Design review of a minibinder against a putative pre-16S rRNA nuclease

The target was a putative pre-16S rRNA nuclease from the bacterial candidate phyla, and the sequence used may represent a single domain. The binding site combined a stretch of strand and loop near its N-terminus with a helical surface toward its C-terminus. Nothing was measured experimentally; all structures and outcomes described here were computed predictions.

Target sequence: MTKGKYLGIDFGDKRVGIAISDFNKEISFPRDFLEYKSTRGLITEIKKLCEEEQITKIVLGLPIQMDGTFGERAIETQKFFDKLKKHLQGIDIDFFDERLSTEYASKALHKQGIRAKEQKGKRDTLSAQIILQNYLNSLRSK

Starting binder, 83 residues: SLEEELETKRRAREAYREFKEELGRSLDELVRLIVESGGSPEDEELIELQIEYIQNATYNFLKVMREHAERIRELRRERRRAQ

Structure prediction before any mutation:
């Protein structure tokens, strides 16, 4: 019997949204976002979370543009995937197409400060929750 | 099979246990955001995002519970036909 949870990630250049499944892999729950200050630091935090939550798979959102082309964010997400895969042995990593995720325009967050960062982080985690939930739903619809 | 029915019941109980724990955390955060709000549009957005987290998890929990209930009924009918 496969034990463990899945981790959903909405990757960004400043922040990473985080969601965790239940052990039955049916429901997605939000977790605090992580700041992206360095690749090594971020991978260290993700490894710690995977150990704490008994993660067996990471679902990484892939922000393909609405017309199906790869933009800069999708390319950076793929680069991060390659690095993450090298450091996380024994954990499977899949992509999930984000084109249905809800995102807020950056100009709506023109103020800077602790609240502005928290807002952006919570949006990233909402995206991760949705990404992971859609992935989990796809497993049950087979 | 009876084994499949028992497993479905176990999954339902485990989903409830985890959802209850996660809902508690999410509601604590919602209350914190409301209490600490200064009324700004930014504060209002934080509250709405937290509510959306809760709505998403709750919707999916209830959907899963409905699916488990349907599965249990189906398994019981299958056993009765096989007898």
């Amino acid at each position: 019997m496969t034990k463990g949870k899945y981790l959903g990630i909405d990757f960004g250049d400043k922040r990473v949204g985080i969601a965790i499944s239940d052990f039955n892999k049916e429901i997605s729950f939000p977790r605090d976002f992580l700041e992206y200050k360095s690749t090594r630091g971020l991978i260290t935090e993700i490894k710690k979370l995977c150990e704490e939550e008994q993660i067996t798979k990471i679902v990484l959102g892939l922000p393909i543009q609405m017309d199906g082309t790869f933009g800069e964010r999708a390319i950076e997400t793929q680069k991060f995937f390659d690095k993450l895969k090298k450091h996380l042995q024994g954990i499977d990593i899949d992509f999930f197409d984000e084109r249905l995720s809800t995102e807020y325009a950056s100009k709506a967050l023109h103020k800077q400060g602790i609240r502005a960062k928290e807002q952006k982080g919570k949006r990233d985690t909402l995206s991760a929750q949705i990404i992971l939930q859609n992935y989990l739903n796809s497993l049950r619809s087979k | 099979s009876l084994e499949e029915e028992l497993e479905t019941k176990r999954r339902a109980r485990e989903a409830y246990r985890e959802f209850k724990e996660e809902l508690g955390r999410s509601l604590d955060e919602l209350v914190r955001l409301i209490v600490e709000s200064g009324g700004s549009p930014e504060d209002e957005e934080l509250i709405e995002l937290q509510i959306e987290y809760i709505q998403n998890a709750t919707y999916n929990f209830l959907k899963v519970m409905r699916e488990h209930a349907e599965r249990i009924r189906e398994l019981r009918r299958e056993r009765r036909r096989a007898q």

In the starting model, the binder's first helix ran along the target from Asp22 to Arg31. Its second helix lay across target Lys122, Leu126, Gln129 and Gln133, and also reached Glu26, Ile27, Phe29 and Pro30 on the strand. Each variant was made from, and compared with, the best design at that point, called the baseline.

Tyr53Glu, in the second helix, was predicted to be harmful. The tyrosine had rested against target Pro30, Lys122, Thr125 and Leu126 and hydrogen bonded to the Lys122 backbone. Glutamate formed a salt bridge with Lys122 but gave up that hydrogen bond and the Thr125 contact, while binder Asn56 lost its hold on target Gln129. A charge pair was apparently a poor exchange for a ring spanning both parts of the site.

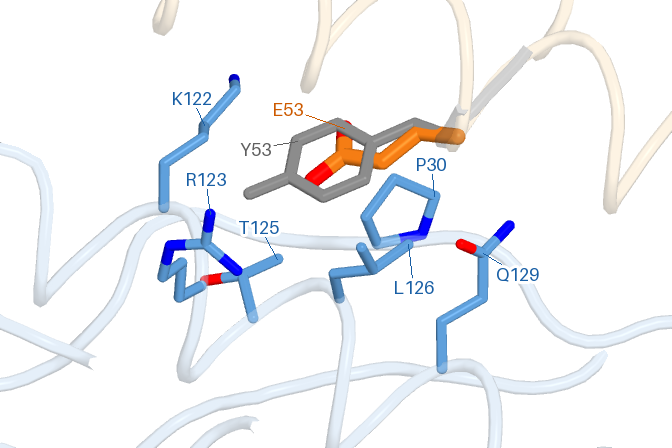
Tyr53Glu beside target Pro30, Lys122, Thr125 and Leu126, with the old side chain in gray, the new one in orange and target residues in blue. Only one of the repeated predictions is pictured each time, with dashes for its possible hydrogen bonds; the text counts only contacts that most of the models share.

Asn60Ala, further along that helix, came out ahead in the prediction and became the baseline. Alanine kept the asparagine's contact with target Gln133 and added one with Ile27. A methyl group probably sat more comfortably beside isoleucine than an amide did, and alanine also favors helix formation.

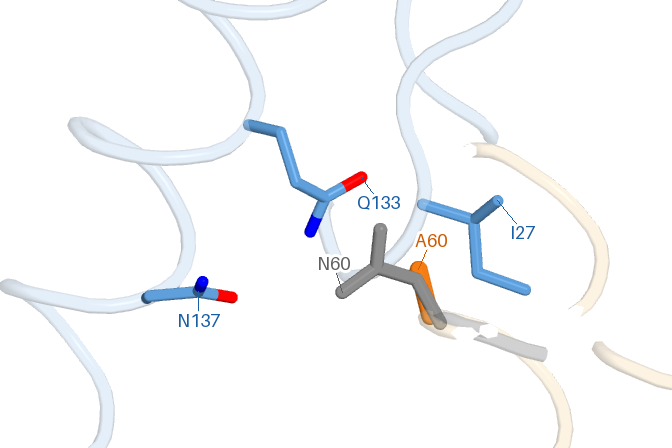
Asn60Ala with target Ile27, Gln133 and Asn137.

Arg11Ile, in the first helix, was predicted to be harmless but offered no gain, and it was not kept. Isoleucine lost the salt bridge to target Glu26 and the side-chain hydrogen bond to the Asn24 backbone. It still lay against Asn24 and bonded to it through its own backbone, suggesting that the arginine's charged tip was dispensable.

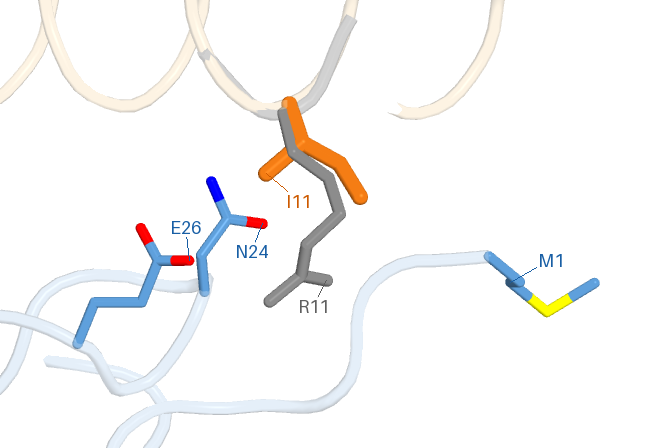
Arg11Ile near target Met1, Asn24 and Glu26.

With Ala57Phe in the second helix, predicted affinity stayed about level, so alanine remained. The ring retained the contact with target Phe29 and extended to Pro30, but binder Phe19 no longer reached Phe29. The new packing may simply have replaced the old.

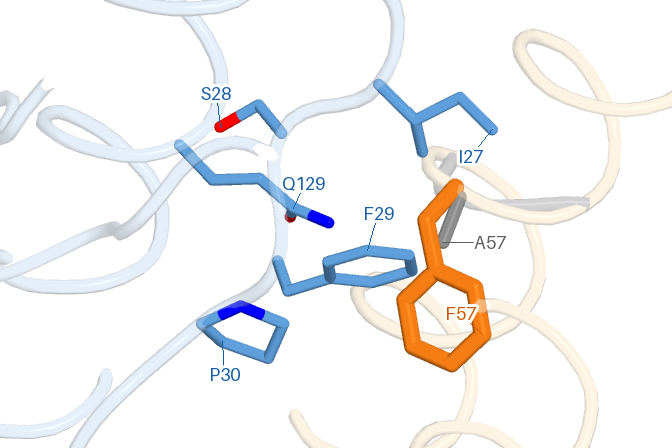
Ala57Phe alongside target Ile27, Phe29, Pro30 and Gln129.

Val64Asp, late in the second helix, was predicted to be severely damaging. Both side chains lay against target Glu26, but aspartate brought a negative charge up to that carboxylate. Repulsion between the acids was the likely cause.

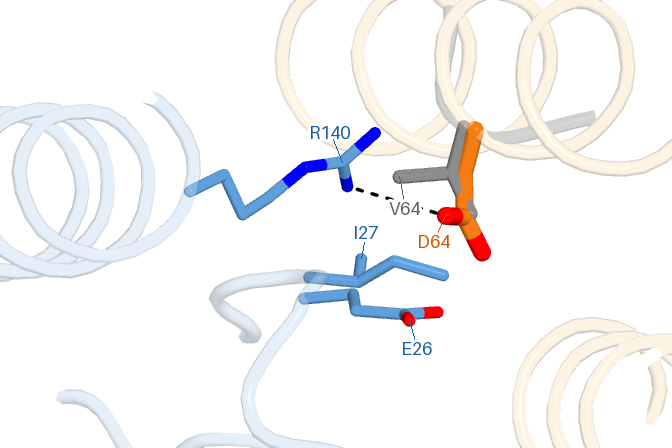
Val64Asp with target Glu26, Ile27 and Arg140.

Val64Asn was predicted to be tolerated, without displacing the baseline. Asparagine stayed against target Glu26 and hydrogen bonded to its backbone and to Arg140. Elsewhere, binder Phe19 reached target Ile27 and binder Glu52 reached target Ser106, while binder Ala60 left target Gln133. Since asparagine is close to aspartate in size and shape, the comparison pointed to charge as the aspartate's problem. It also showed that extra hydrogen bonds need not bring a net benefit.

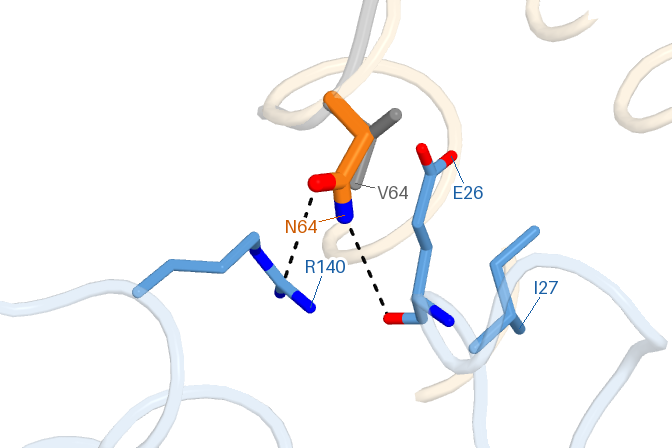
Val64Asn with target Glu26, Ile27 and Arg140.

Glu18Arg, Glu22Asn and Tyr59Trp together came out far behind in the prediction. In the baseline's first helix, Glu18 had lain against target Asp22 and Phe23 and bonded to the Phe23 backbone, while Glu22 had touched target Phe29 and paired with Arg31. Tyr59, on the second helix, had only grazed target Glu103 and Tyr104. The variant could not be placed reliably on the target, so its contacts were unknown and no single mutation could be blamed.

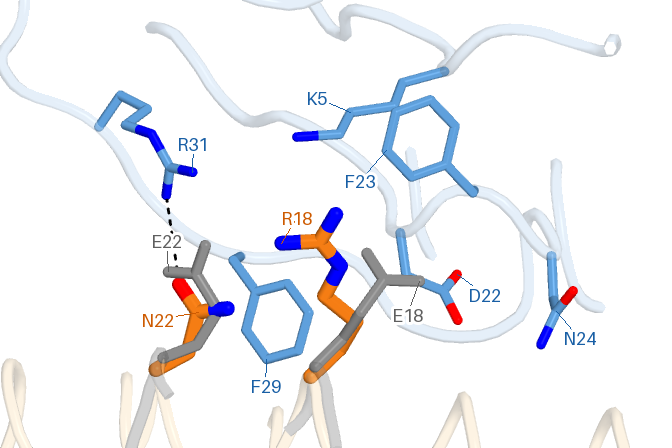
Glu18Arg and Glu22Asn with target Asp22, Phe23, Phe29 and Arg31.

Gln50Glu, in the second helix, made little difference to the prediction and was set aside. A hydrogen bond to target Lys122 became a salt bridge, and binder Glu45 gained a hydrogen bond to target Gln119. The cost of drawing a charged group out of water may have offset the added attraction.

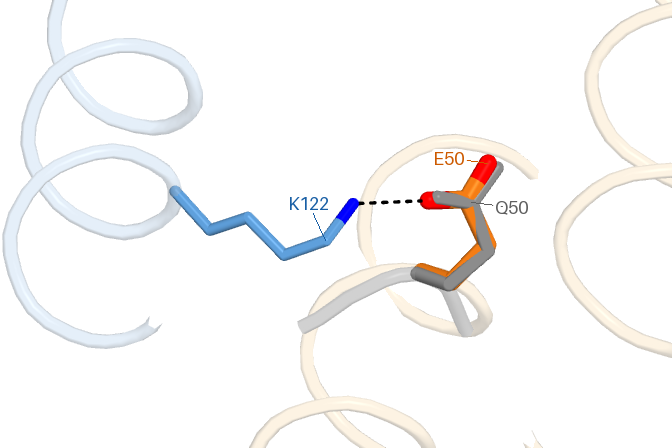
Gln50Glu next to target Lys122.

Combining Glu18Lys, Glu22Gln and Phe61Met made predicted affinity fall sharply. No dependable binding arrangement emerged. The mutations removed the acids that had met target Phe23 and Arg31, along with the second-helix ring that had rested on target Ile27. This variant and the earlier triple mutant both replaced binder Glu18 and Glu22, which hinted that the pair mattered, although each carried another change.

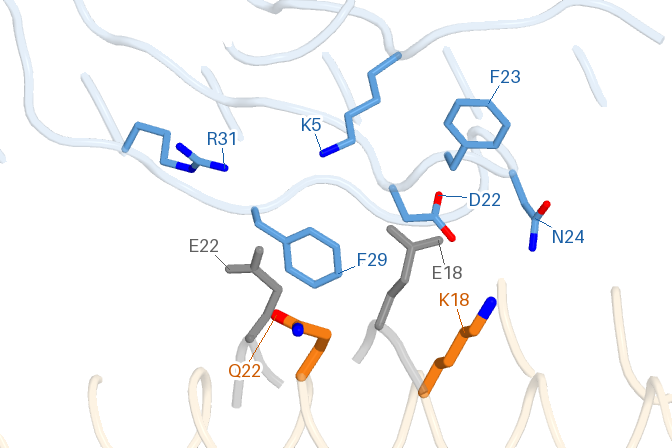
Glu18Lys and Glu22Gln with target Lys5, Asp22, Phe23, Phe29 and Arg31.

Glu52Met, in the second helix, was predicted to be helpful and joined Asn60Ala in the baseline. Glutamate had leaned on target Leu126 without a charged partner. Methionine held that contact and reached Ala108 too, and its flexible, nonpolar chain plausibly suited this hydrophobic patch better.

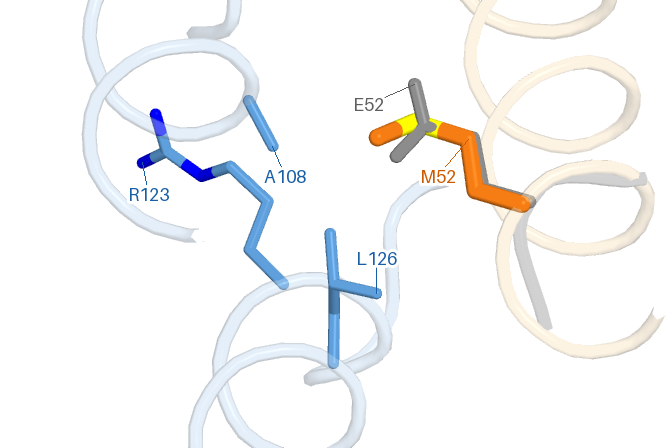
Glu52Met among target Ala108, Arg123 and Leu126.

With Glu18Lys, Glu48Ala and Glu67Lys, the modelled interface deteriorated. Binder Lys18 touched target Phe29 but lost the Phe23 contacts and sat near the positive Lys5 and Arg31. At binder position 67, a salt bridge with target Arg140 gave way to another meeting of like charges. Position 48 had no consistent contact either way. Binder Arg11 also lost its bond to the target Asn24 backbone, and binder Phe19 left target Phe29. Repulsion was a reasonable explanation, though the two lysines' effects could not be separated.

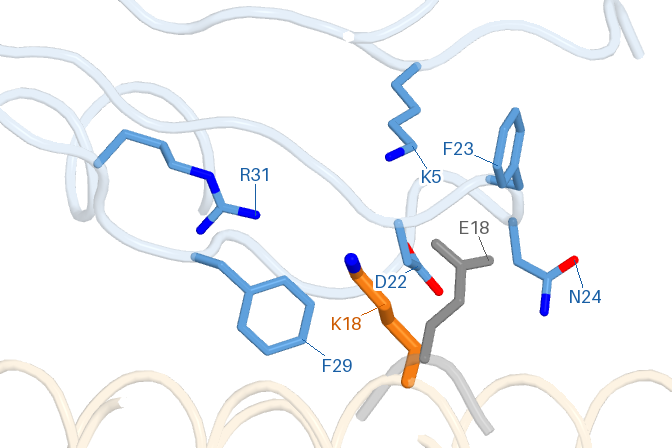
Glu18Lys near target Lys5, Asp22, Phe23, Phe29 and Arg31.

Ala15Tyr, in the first helix, was predicted to be very harmful. Alanine had only brushed target Asp22, Asn24 and Glu26, yet with tyrosine the model found no trustworthy placement for the binder. The helix probably passed too close to the target here to accommodate a large ring.

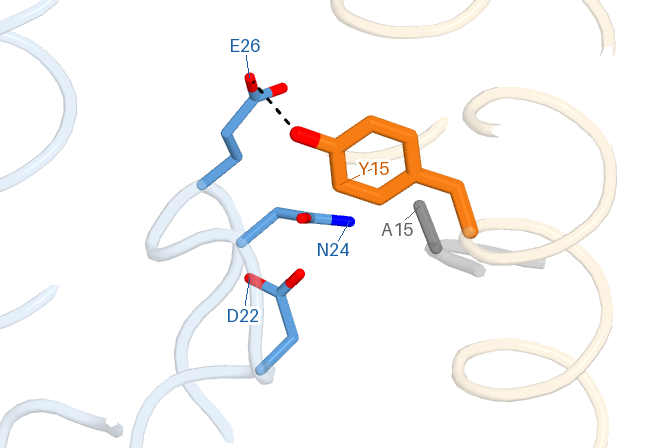
Ala15Tyr with target Asp22, Asn24 and Glu26.

The variant carrying Glu14Leu, Glu29Lys and Glu45Gln came out behind in the prediction. On the first helix, position 14 remained at the fringe of the target loop, and position 29 traded a salt bridge with target Lys122 for one with Asp32. On the second, position 45 lost target Ile114, Leu46 lost target Gln119 and Lys122, and Leu49 lost target Arg123. The start of that helix seemed to have loosened, but the responsible mutation was unclear.

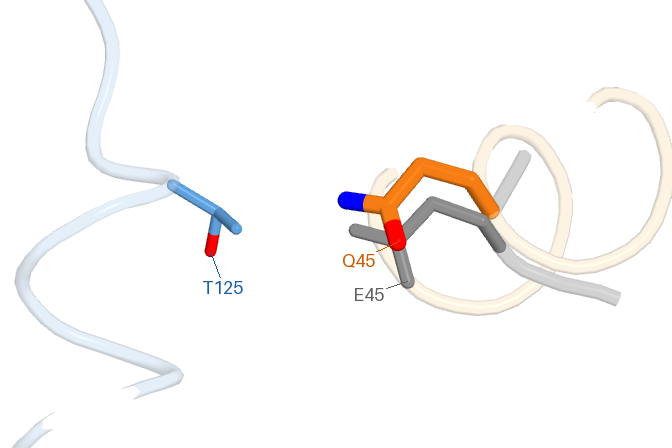
Glu45Gln and target Thr125, with the old binder laid onto the new pose.

When Arg11Asn, Glu22Asp and Leu49Tyr were introduced together, predicted affinity fell. Binder Asn11 lost the salt bridge to target Glu26 and the bond to the Asn24 backbone. Binder Asp22 preserved the contacts with target Phe29 and Arg31, and Tyr49 added target Leu126 to its contacts with Lys122 and Arg123. The contacts did not readily explain the decline, since Arg11Ile had suffered the same losses without penalty.

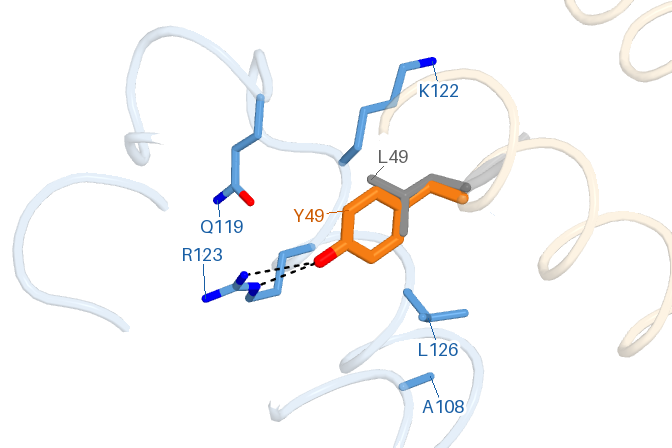
Leu49Tyr amid target Gln119, Lys122, Arg123 and Leu126.

Arg11Lys came out level with the baseline in the prediction and was not adopted. Like isoleucine, lysine kept the packing and its own backbone hydrogen bond to target Asn24 while losing the arginine's polar side-chain contacts. Binder Arg10 also came near target Lys3, and binder Glu45 left target Ile114, at no evident cost.

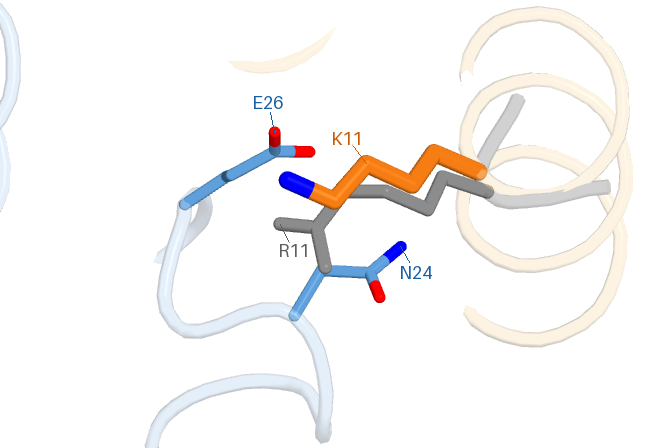
Arg11Lys beside target Asn24 and Glu26.

Met52Ser was predicted to be tolerated, and methionine stayed. Serine still touched target Leu126 but fell short of Ala108, and binder Ala60 lost target Ile27. This qualified the reading of Glu52Met: its benefit may have owed as much to removing the glutamate as to adding hydrophobic contact.

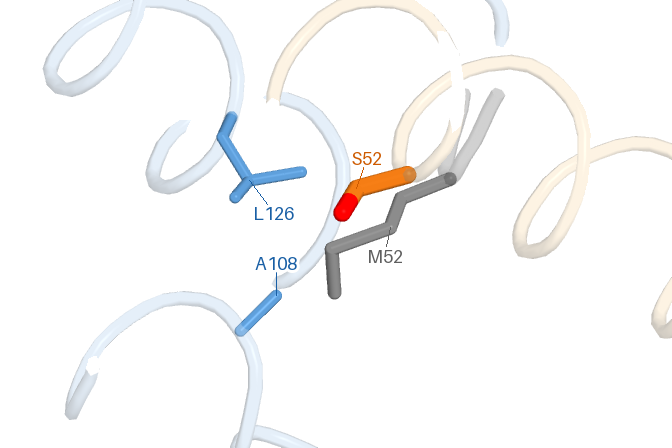
Met52Ser with target Ala108 and Leu126.

Glu42Lys, near the start of the second helix, left predicted affinity essentially unchanged and was dropped. Glutamate had rested against target Glu118, whereas lysine hardly reached it, and binder Glu45 and Ala60 lost target Ile114 and Ile27, respectively. Reversing the charge produced no salt bridge, perhaps because this peripheral side chain could turn toward solvent.

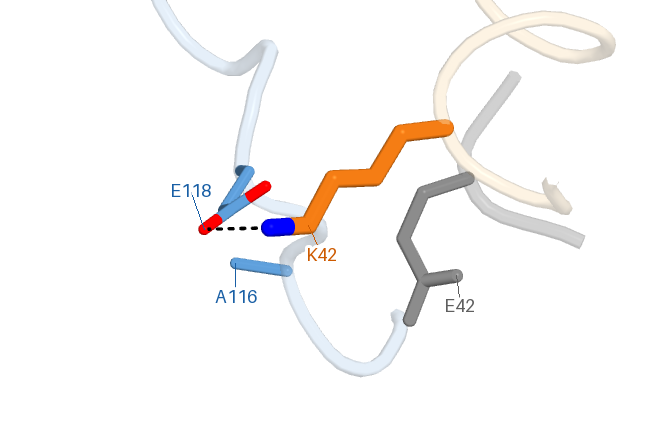
Glu42Lys near target Ala116 and Glu118.

With Pro41Ala, Asn56Val and His68Lys, all in the second helix, the modelled interface improved, and the set entered the baseline. Val56 stayed against target Gln129 without the asparagine's hydrogen bond, and Lys68 replaced a hydrogen bond to target Glu26 with a salt bridge. Position 41 had no lasting target contact before or after. Binder Met52 also gained target Gln112, while binder Glu45 lost target Ile114. The charge pair, the nonpolar valine or a change at the helix start could each have contributed, but none was tested alone.

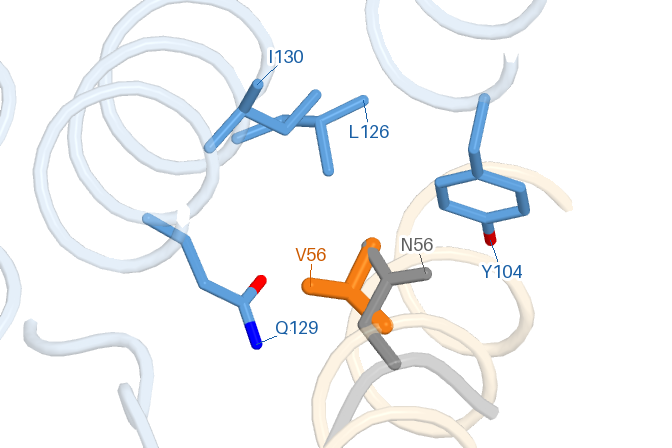
Asn56Val among target Tyr104, Leu126, Gln129 and Ile130.

Arg11Lys, repeated on this baseline, was predicted to be neutral, and arginine was retained. The salt bridge to target Glu26 disappeared while the packing and backbone hydrogen bond with Asn24 persisted, again suggesting that this bridge contributed little.

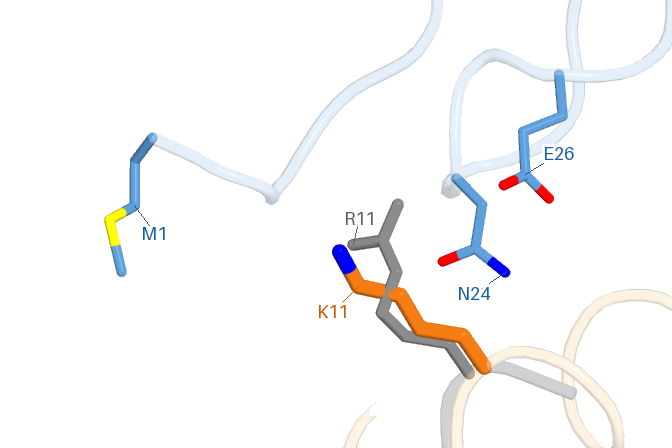
Arg11Lys with target Met1, Asn24 and Glu26.

The best design carried Pro41Ala, Glu52Met, Asn56Val, Asn60Ala and His68Lys. It came out far ahead of the starting binder in the prediction, and its interface was modelled with confidence.

Final sequence: SLEEELETKRRAREAYREFKEELGRSLDELVRLIVESGGSAEDEELIELQIMYIQVATYAFLKVMREKAERIRELRRERRRAQ

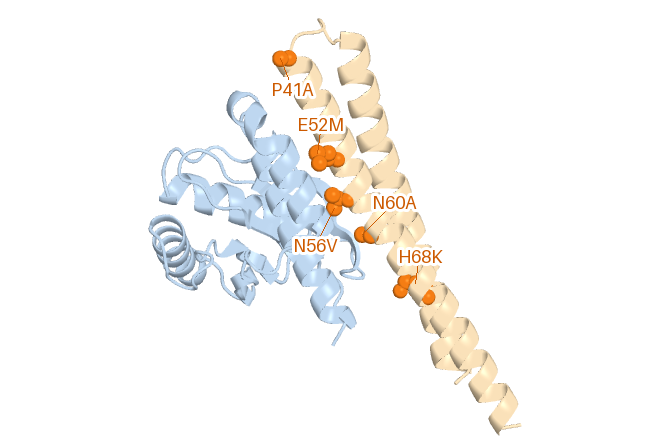
The whole final complex, with the target in pale blue, the binder in pale orange and side chains that differ from the start as orange spheres.

For this target, the predictions favored a largely nonpolar face along the middle of the binder's second helix. Tyr53 bridged target Pro30 and the helix bearing Thr125 and Leu126, and alanine was preferred to asparagine at position 60. Position 52 did well with an uncharged residue, whether methionine or serine. Val56 against target Gln129 and Lys68 opposite target Glu26 were favored as a set with Ala41. Binder Leu46, Leu49 and Phe61 supplied further packing, though none was varied alone. Around this core, the predictions supported keeping binder Glu18 by target Phe23, and binder Glu22 and Glu67 opposite target Arg31 and Arg140, on the evidence of combined mutations only.

The clearest things to avoid were a bulky ring at binder position 15, an acid at position 64 beside target Glu26, and glutamate in place of Tyr53. Positive charges facing target Lys5, Arg31 or Arg140 were also suspect. Binder positions 11, 42, 50 and 57 accepted the single mutations tried without gaining from them, so an added salt bridge or a larger side chain was not in itself enough to raise predicted affinity.